# Minibinder mutations against a bacterial dinitrogenase iron-molybdenum cofactor biosynthesis domain-containing protein

Target sequence: MKIAVPVKEKSLTSEVDDRFARAAFIAIYDIENETVEFLENEAIQAHGAGPKMVEALSKKGTNILIAKSVGQNAFTAINQTGIKVYLAKDGTAEENIKSVIEGTATELKEPRPSSH

Starting binder sequence: MSEIERRLRRLIRLIKRKIRTAKNESQYKFFRDLLFDASFALARVKQGEGVSEEEVRRLYAEFEQQ

All structures and effects described here are computed predictions, with no laboratory measurement behind them.

## The two ends of the binder's second helix

The first candidate has serine in place of Asp33, and its predicted effect is neutral. The binder's aspartate forms a salt bridge with the target's Lys98 but also lies near the like charge of the target's Glu102. The uncharged serine hydrogen-bonds to both. Elsewhere, salt bridges from the binder's Lys16 and Arg32 disappear and its Phe36 shifts its contacts, so gains and losses may cancel. The starting design remains the current lead.

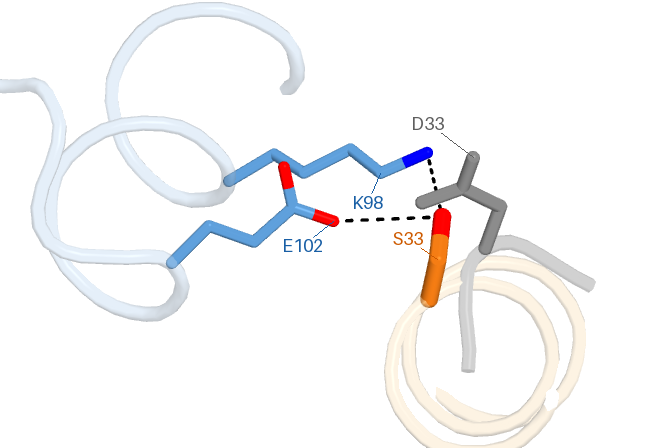
Serine in place of binder Asp33 with target Lys98 and Glu102, showing the old side chain in gray, the new one in orange and target residues in blue. The close-ups each come from a single predicted structure, whose polar contacts are dashed; only those that persist from model to model count as bonds in the text.

With valine in place of Gln47, the predicted effect is strongly negative. The binder's glutamine lies against Val36 and Phe38 in the target's strands, whereas the shorter valine reaches only Val36. The binder also loses the salt bridges from Arg32 to target Glu102 and from Arg44 to target Glu94, although it gains one from Asp37 to target Lys98. Valine branches close to the backbone and is a poor helix former, so it may disturb how the helix sits.

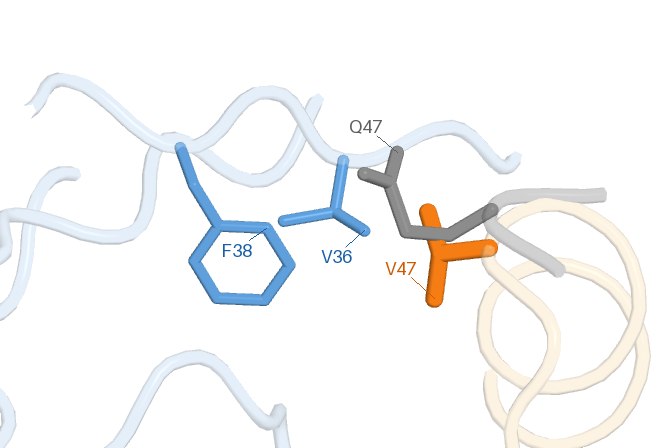
Valine in place of binder Gln47, with target Val36 and Phe38.

## The middle of the second helix and its surroundings

The next candidate combines aspartate in place of Phe36 with tyrosine in place of Phe40, for a strongly negative predicted effect. In the current lead, binder Phe36 covers the target's Lys98, Ile101 and Glu102, while binder Phe40 nestles against the target's Tyr29, Glu94 and Ile97. The candidate cannot be placed reliably, so its new contacts are unknown. A carboxylate near Glu102 or a hydroxyl in a partly nonpolar site could each be costly.

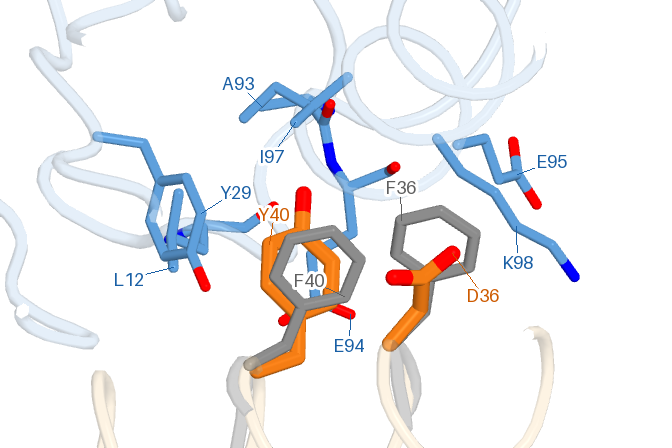
Tyrosine in place of binder Phe40 and aspartate in place of Phe36, laid onto the earlier pose, with target residues including Tyr29, Glu94, Ile97 and Lys98.

Tyrosine in place of Ser39, together with lysine in place of Phe40, has a large negative predicted effect. The binder's Ser39 only grazes the target's Tyr29 and Glu34, and a bulky ring may not fit there. Lysine could in principle pair with the target's Glu94, but it lacks the flat nonpolar face that Phe40 offers. No dependable arrangement emerges, and the two mutations cannot be judged separately.

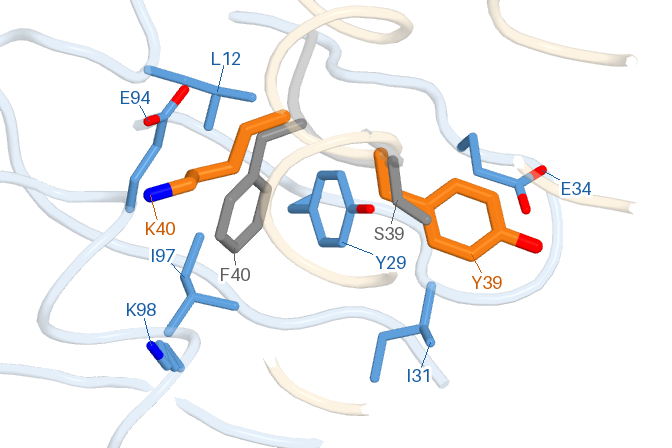
Lysine in place of binder Phe40 and tyrosine in place of Ser39, laid onto the earlier pose, with target residues including Tyr29, Glu34, Glu94 and Ile97.

For asparagine in place of Phe40 alone, the predicted effect is strongly negative. This single mutation is enough to leave the binder without a well-defined position on the target. A small polar amide probably cannot fill the space beside the target's Tyr29 and Ile97 or shield those residues from water as the phenyl ring does.

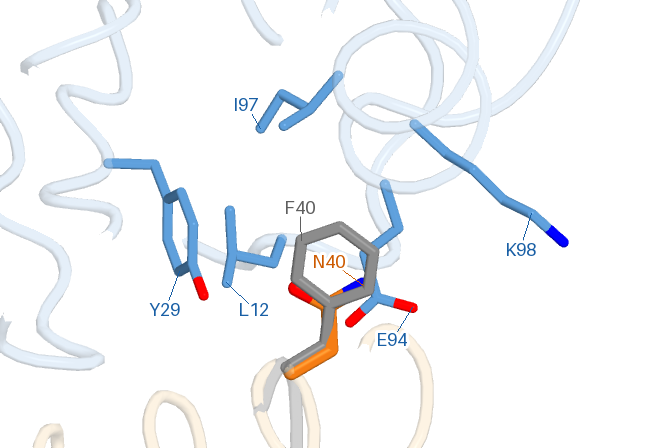
Asparagine in place of binder Phe40, laid onto the earlier pose, with target Leu12, Tyr29, Glu94, Ile97 and Lys98.

A candidate carrying isoleucine in place of Phe40 and threonine in place of Glu49 has a sharply negative predicted effect. Isoleucine keeps the nonpolar character of binder position 40 but exchanges a flat ring for a branched chain. Glu49, in the binder's following loop, touches and hydrogen-bonds to the target's Ser11, which the shorter threonine may not reach. The resulting complex is too uncertain to show which matters more.

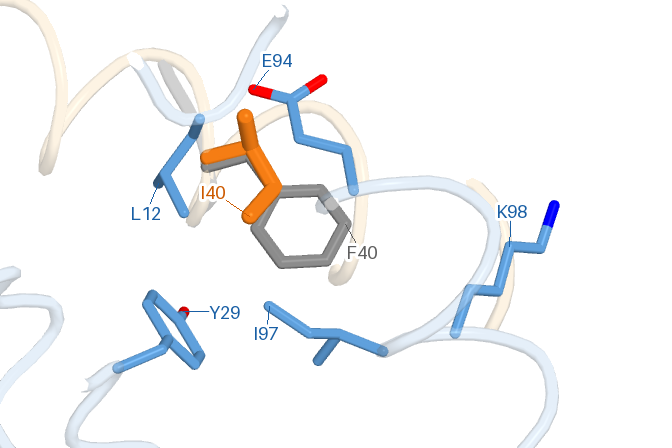
Isoleucine in place of binder Phe40, laid onto the earlier pose, with target Leu12, Tyr29, Glu94, Ile97 and Lys98.

When glutamate in place of Asp33 is paired with arginine in place of Lys46, the predicted effect is strongly negative. Both mutations conserve charge, yet the binder no longer docks convincingly. The original Lys46 hydrogen-bonds to the target's backbone at Asn33 and Glu34, and arginine presents its donors in a different geometry. At binder position 33, a longer acid might bring its charge nearer the target's Glu102. Neither explanation can be confirmed from this candidate.

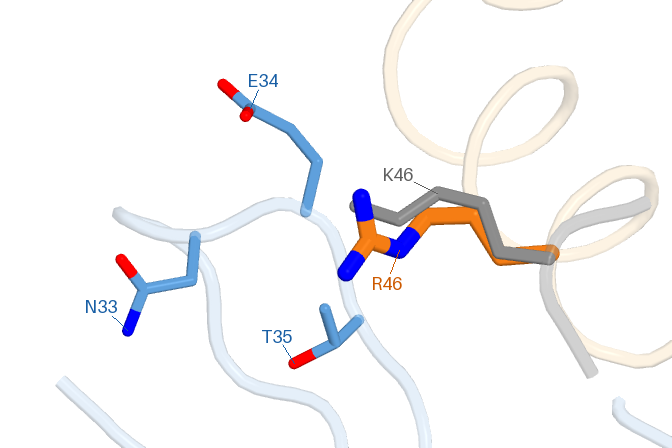
Arginine in place of binder Lys46, with target Asn33, Glu34 and Thr35.

Tyrosine in place of Phe40 now appears with glutamine in place of Arg44, and the predicted effect is negative by a wide margin. The binder's Arg44 lies along the target's Leu12 and Thr13 and forms a salt bridge with its Glu94. Glutamine is shorter and cannot supply that charge. No trustworthy placement is found. Both tyrosine candidates carry a second mutation, so the cost of the added hydroxyl itself is unresolved.

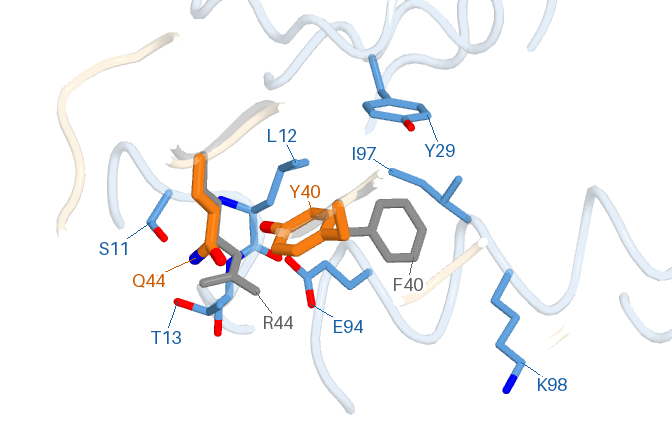
Tyrosine in place of binder Phe40 and glutamine in place of Arg44, laid onto the earlier pose, with target residues including Leu12, Thr13, Tyr29 and Glu94.

The predicted effect of tyrosine in place of Lys46 is strongly negative. The binder's position becomes uncertain, and no new contacts can be assigned. A rigid, neutral ring is probably a poor substitute for a flexible, positively charged side chain that donates hydrogen bonds to the target's backbone at Asn33 and Glu34.

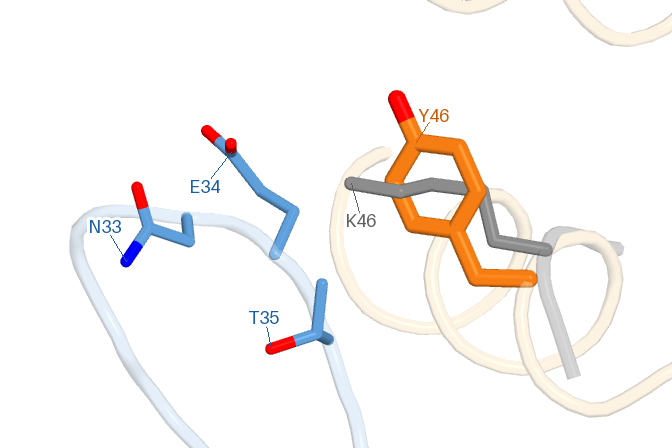
Tyrosine in place of binder Lys46, laid onto the earlier pose, with target Asn33, Glu34 and Thr35.

Glutamine in place of Arg32, combined with lysine in place of Phe40, gives a large negative predicted effect. The first mutation removes the charge that pairs with the target's Glu102, and the second removes the ring beside its Tyr29 and Ile97. The complex is again poorly defined. Earlier candidates make the loss of Phe40 the likelier cause, although this pair does not isolate it.

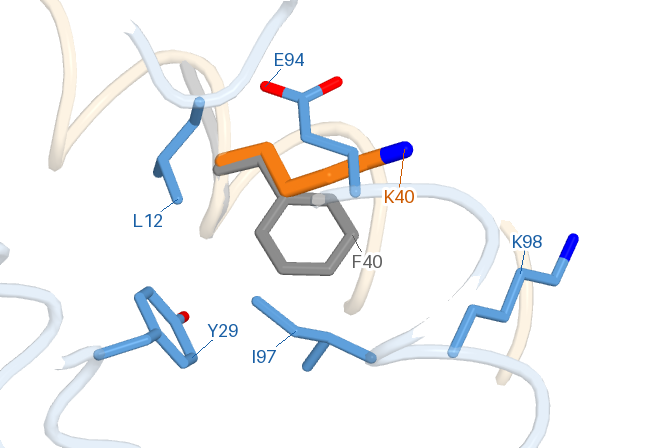
Lysine in place of binder Phe40, laid onto the earlier pose, with target Leu12, Tyr29, Glu94, Ile97 and Lys98.

With threonine in place of Phe40 and methionine in place of Gln47, the predicted effect is strongly negative. Here the binder sits differently on the target. Its Thr40 meets the target's Ile101 instead of the Tyr29 site, and its Met47 only brushes Ile101 and Glu102, having left Val36 and Phe38. The move is consistent with these binder positions helping to set the helix's placement. The starting design is still the current lead.

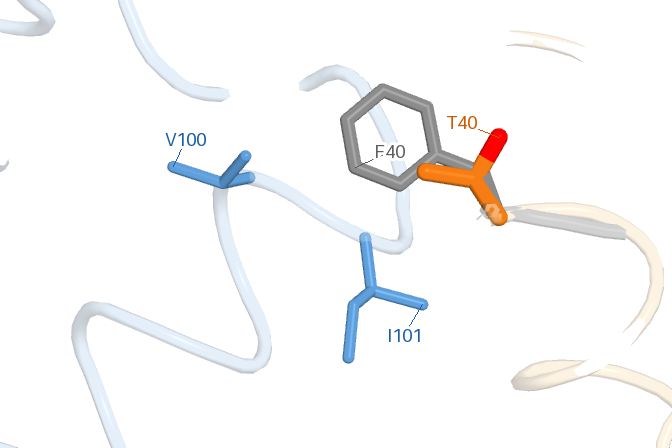
Threonine in place of binder Phe40, with the old binder laid onto the new pose and target Val100 and Ile101 drawn.

## The edges around the target's Glu102 and Glu34

The next candidate has arginine in place of Glu25 and glutamine in place of Arg32, and the predicted effect is plainly positive. Binder position 25 has no lasting contact with the target before or after. Gln32 gives up the salt bridge to the target's Glu102, which the binder's Lys29 takes over. The charge reversal at position 25 might suit this acidic surface from a distance, but neither mutation can be credited alone. Both are carried forward in the new current lead.

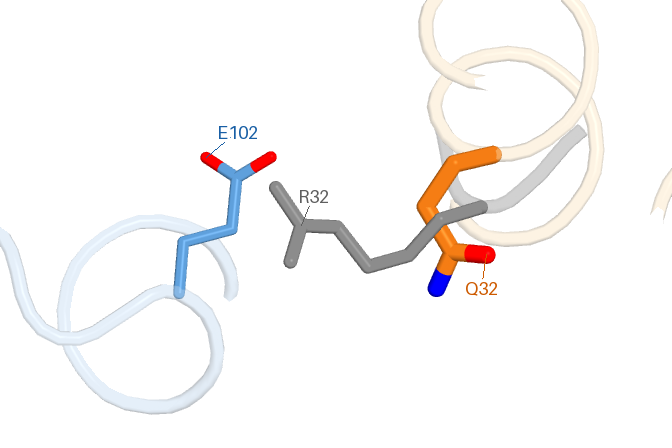
Glutamine in place of binder Arg32, with target Glu102.

Alanine in place of Lys16, in the binder's first helix, has a strongly negative predicted effect. In the current lead this lysine makes only slight contact with the target's Glu34, yet without it the binder has no reliable placement. So light a contact does not explain the size of the loss. The two residues form a salt bridge in the starting design, which suggests that a positive charge near Glu34 matters even when the pairing is loose.

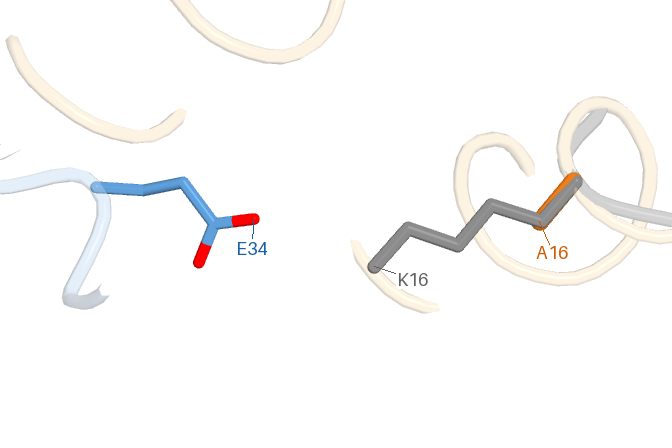
Alanine in place of binder Lys16, laid onto the earlier pose, with target Glu34.

For alanine in place of Phe36, the predicted effect is clearly positive. The binder's ring had covered the target's Lys98, Ile101 and Glu102, whereas alanine touches only Lys98. That target lysine now also forms a salt bridge with binder Asp37 and contacts binder Phe40, while the bridge from binder Lys29 to Glu102 is lost. Removing the ring may let Lys98 settle against the helix, and alanine is itself a good helix former. This candidate becomes the current lead.

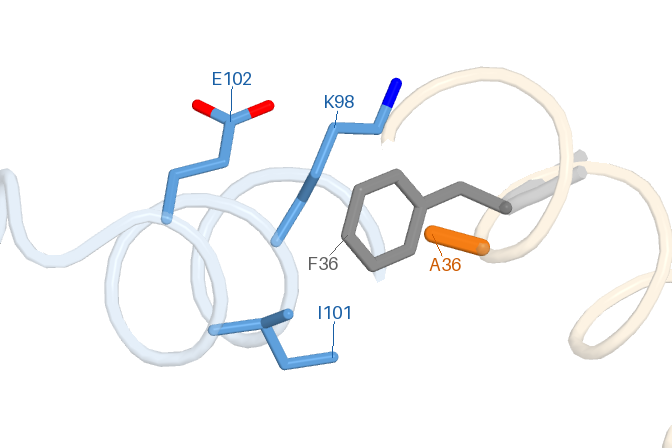
Alanine in place of binder Phe36, with target Lys98, Ile101 and Glu102.

Valine in place of Ile12 and serine in place of Asp33 together have a clearly positive predicted effect. Binder position 12 only skims the target's Glu34 with either side chain. Ser33 again trades a salt bridge with target Lys98 and a repulsion from target Glu102 for hydrogen bonds to both. This mutation was neutral in the starting design, and the trade may be cheaper now that binder Asp37 pairs with Lys98, though valine could also contribute. The current lead takes on both mutations.

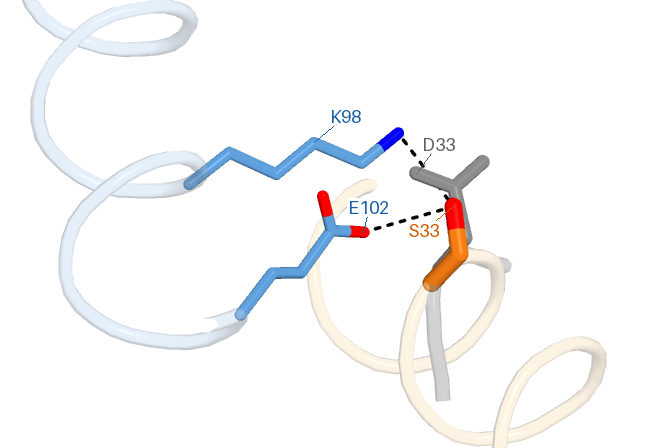
Serine in place of binder Asp33, with target Lys98 and Glu102.

## Outlying positions and the face of the second helix

With histidine in place of Gly50 and alanine in place of Gln65, the predicted effect is negligible. These positions lie in a loop and in the third helix of the binder, and neither has a persistent contact with the target in either form. The current lead is unchanged.

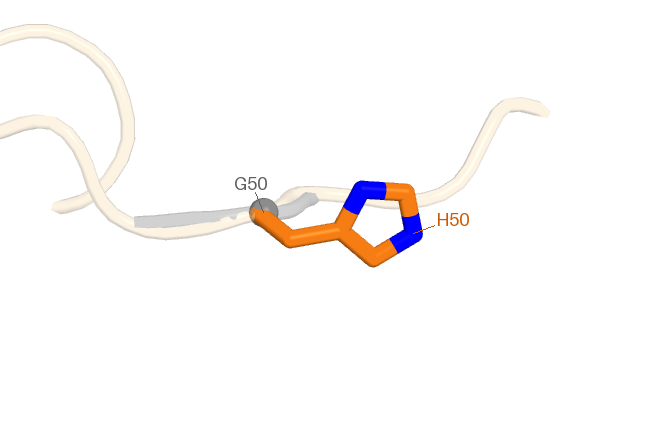
Histidine in place of binder Gly50, with no target residue close enough to be drawn.

Asparagine in place of Phe40, this time with tyrosine in place of Gln47, has a strongly negative predicted effect. In the current lead, binder Phe40 contacts the target's Tyr29, Glu94, Ile97 and Lys98, and binder Gln47 rests on its Val36 and Phe38. The candidate yields no credible complex. Asparagine alone was similarly damaging earlier, so little can be inferred about tyrosine at position 47.

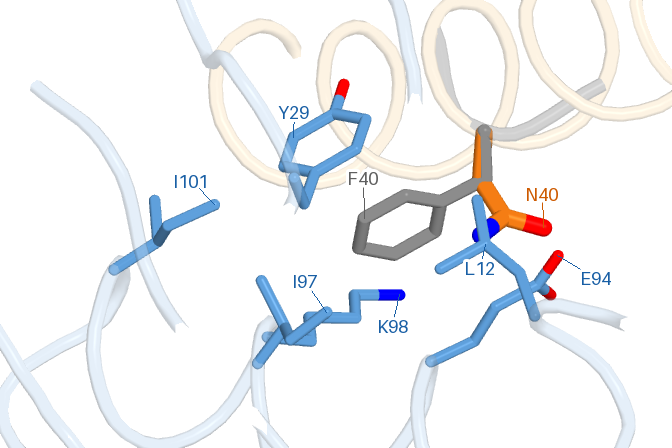
Asparagine in place of binder Phe40, laid onto the earlier pose, with target Leu12, Tyr29, Glu94, Ile97, Lys98 and Ile101.

The predicted effect is neutral for lysine in place of Arg9 combined with arginine in place of Lys46. Binder position 9 has no steady partner on the target. Arg46 preserves the hydrogen bonding to the target's backbone at Asn33 and Glu34 and adds a salt bridge with Glu34, without a net gain. Arginine can therefore be accommodated here, which suggests that its earlier loss owed more to the accompanying glutamate or to the different background. Neither mutation is kept.

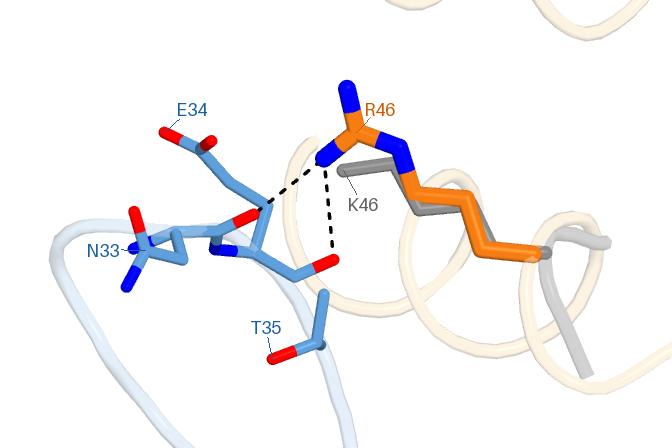
Arginine in place of binder Lys46, with target Asn33, Glu34 and Thr35.

Serine in place of Gln47 has an essentially neutral predicted effect and is not adopted. The binder's serine loses contact with the target's Phe38 and only just reaches its Val36. Lost contact with Phe38 is thus unlikely to be the whole reason for the earlier cost of valine. Branching may be responsible, or the current lead may be more tolerant than the starting design.

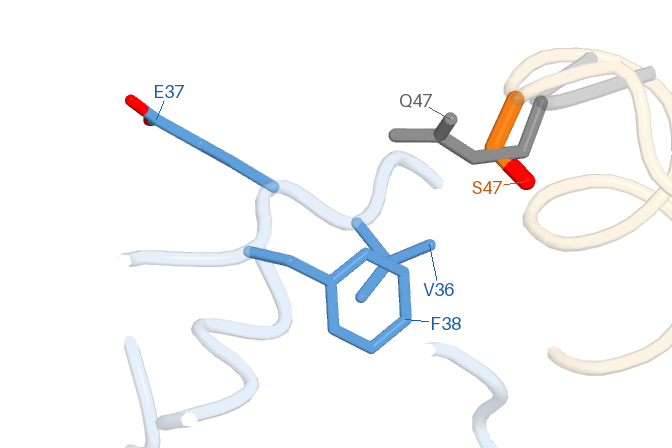
Serine in place of binder Gln47, with target Val36, Glu37 and Phe38.

## The complete interface

The best design overall carries valine in place of Ile12, arginine in place of Glu25, glutamine in place of Arg32, serine in place of Asp33 and alanine in place of Phe36. Their combined predicted effect relative to the start is strongly positive, and the interface is modelled with confidence. In this complex, binder Lys16 forms a salt bridge with target Glu34, and binder Gln32 rests against target Ile101.

Final binder sequence: MSEIERRLRRLVRLIKRKIRTAKNRSQYKFFQSLLADASFALARVKQGEGVSEEEVRRLYAEFEQQ

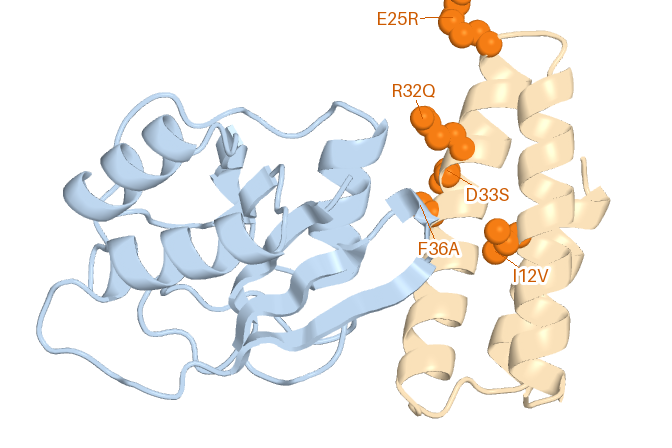
The whole final complex, with the target in pale blue, the binder in pale orange and side chains that differ from the start as orange spheres.

The predictions favor a helix anchored by phenylalanine at binder position 40, against the target's Tyr29, Glu94, Ile97 and Lys98. Every candidate that replaces it fares far worse, although only asparagine is tested alone. They also favor positive side chains around the target's Glu34: lysine at binder position 16, and lysine or arginine at position 46 to reach the neighboring backbone. Binder Arg44 adds a salt bridge with target Glu94, while binder Leu42, Ala43 and Glu49 complete the contact surface, though none of these is tested individually.

Near the target's Lys98 and Glu102, the predictions favor small side chains, with alanine at binder position 36 and, in that setting, a neutral hydrogen-bonding serine at 33, leaving Asp37 to pair with the lysine. Binder position 47 accepts glutamine or serine. The mutations to avoid, on this computed evidence, are replacement of Phe40, loss of the positive side chain at 16 or 46, valine at 47 and possibly a longer acid at 33.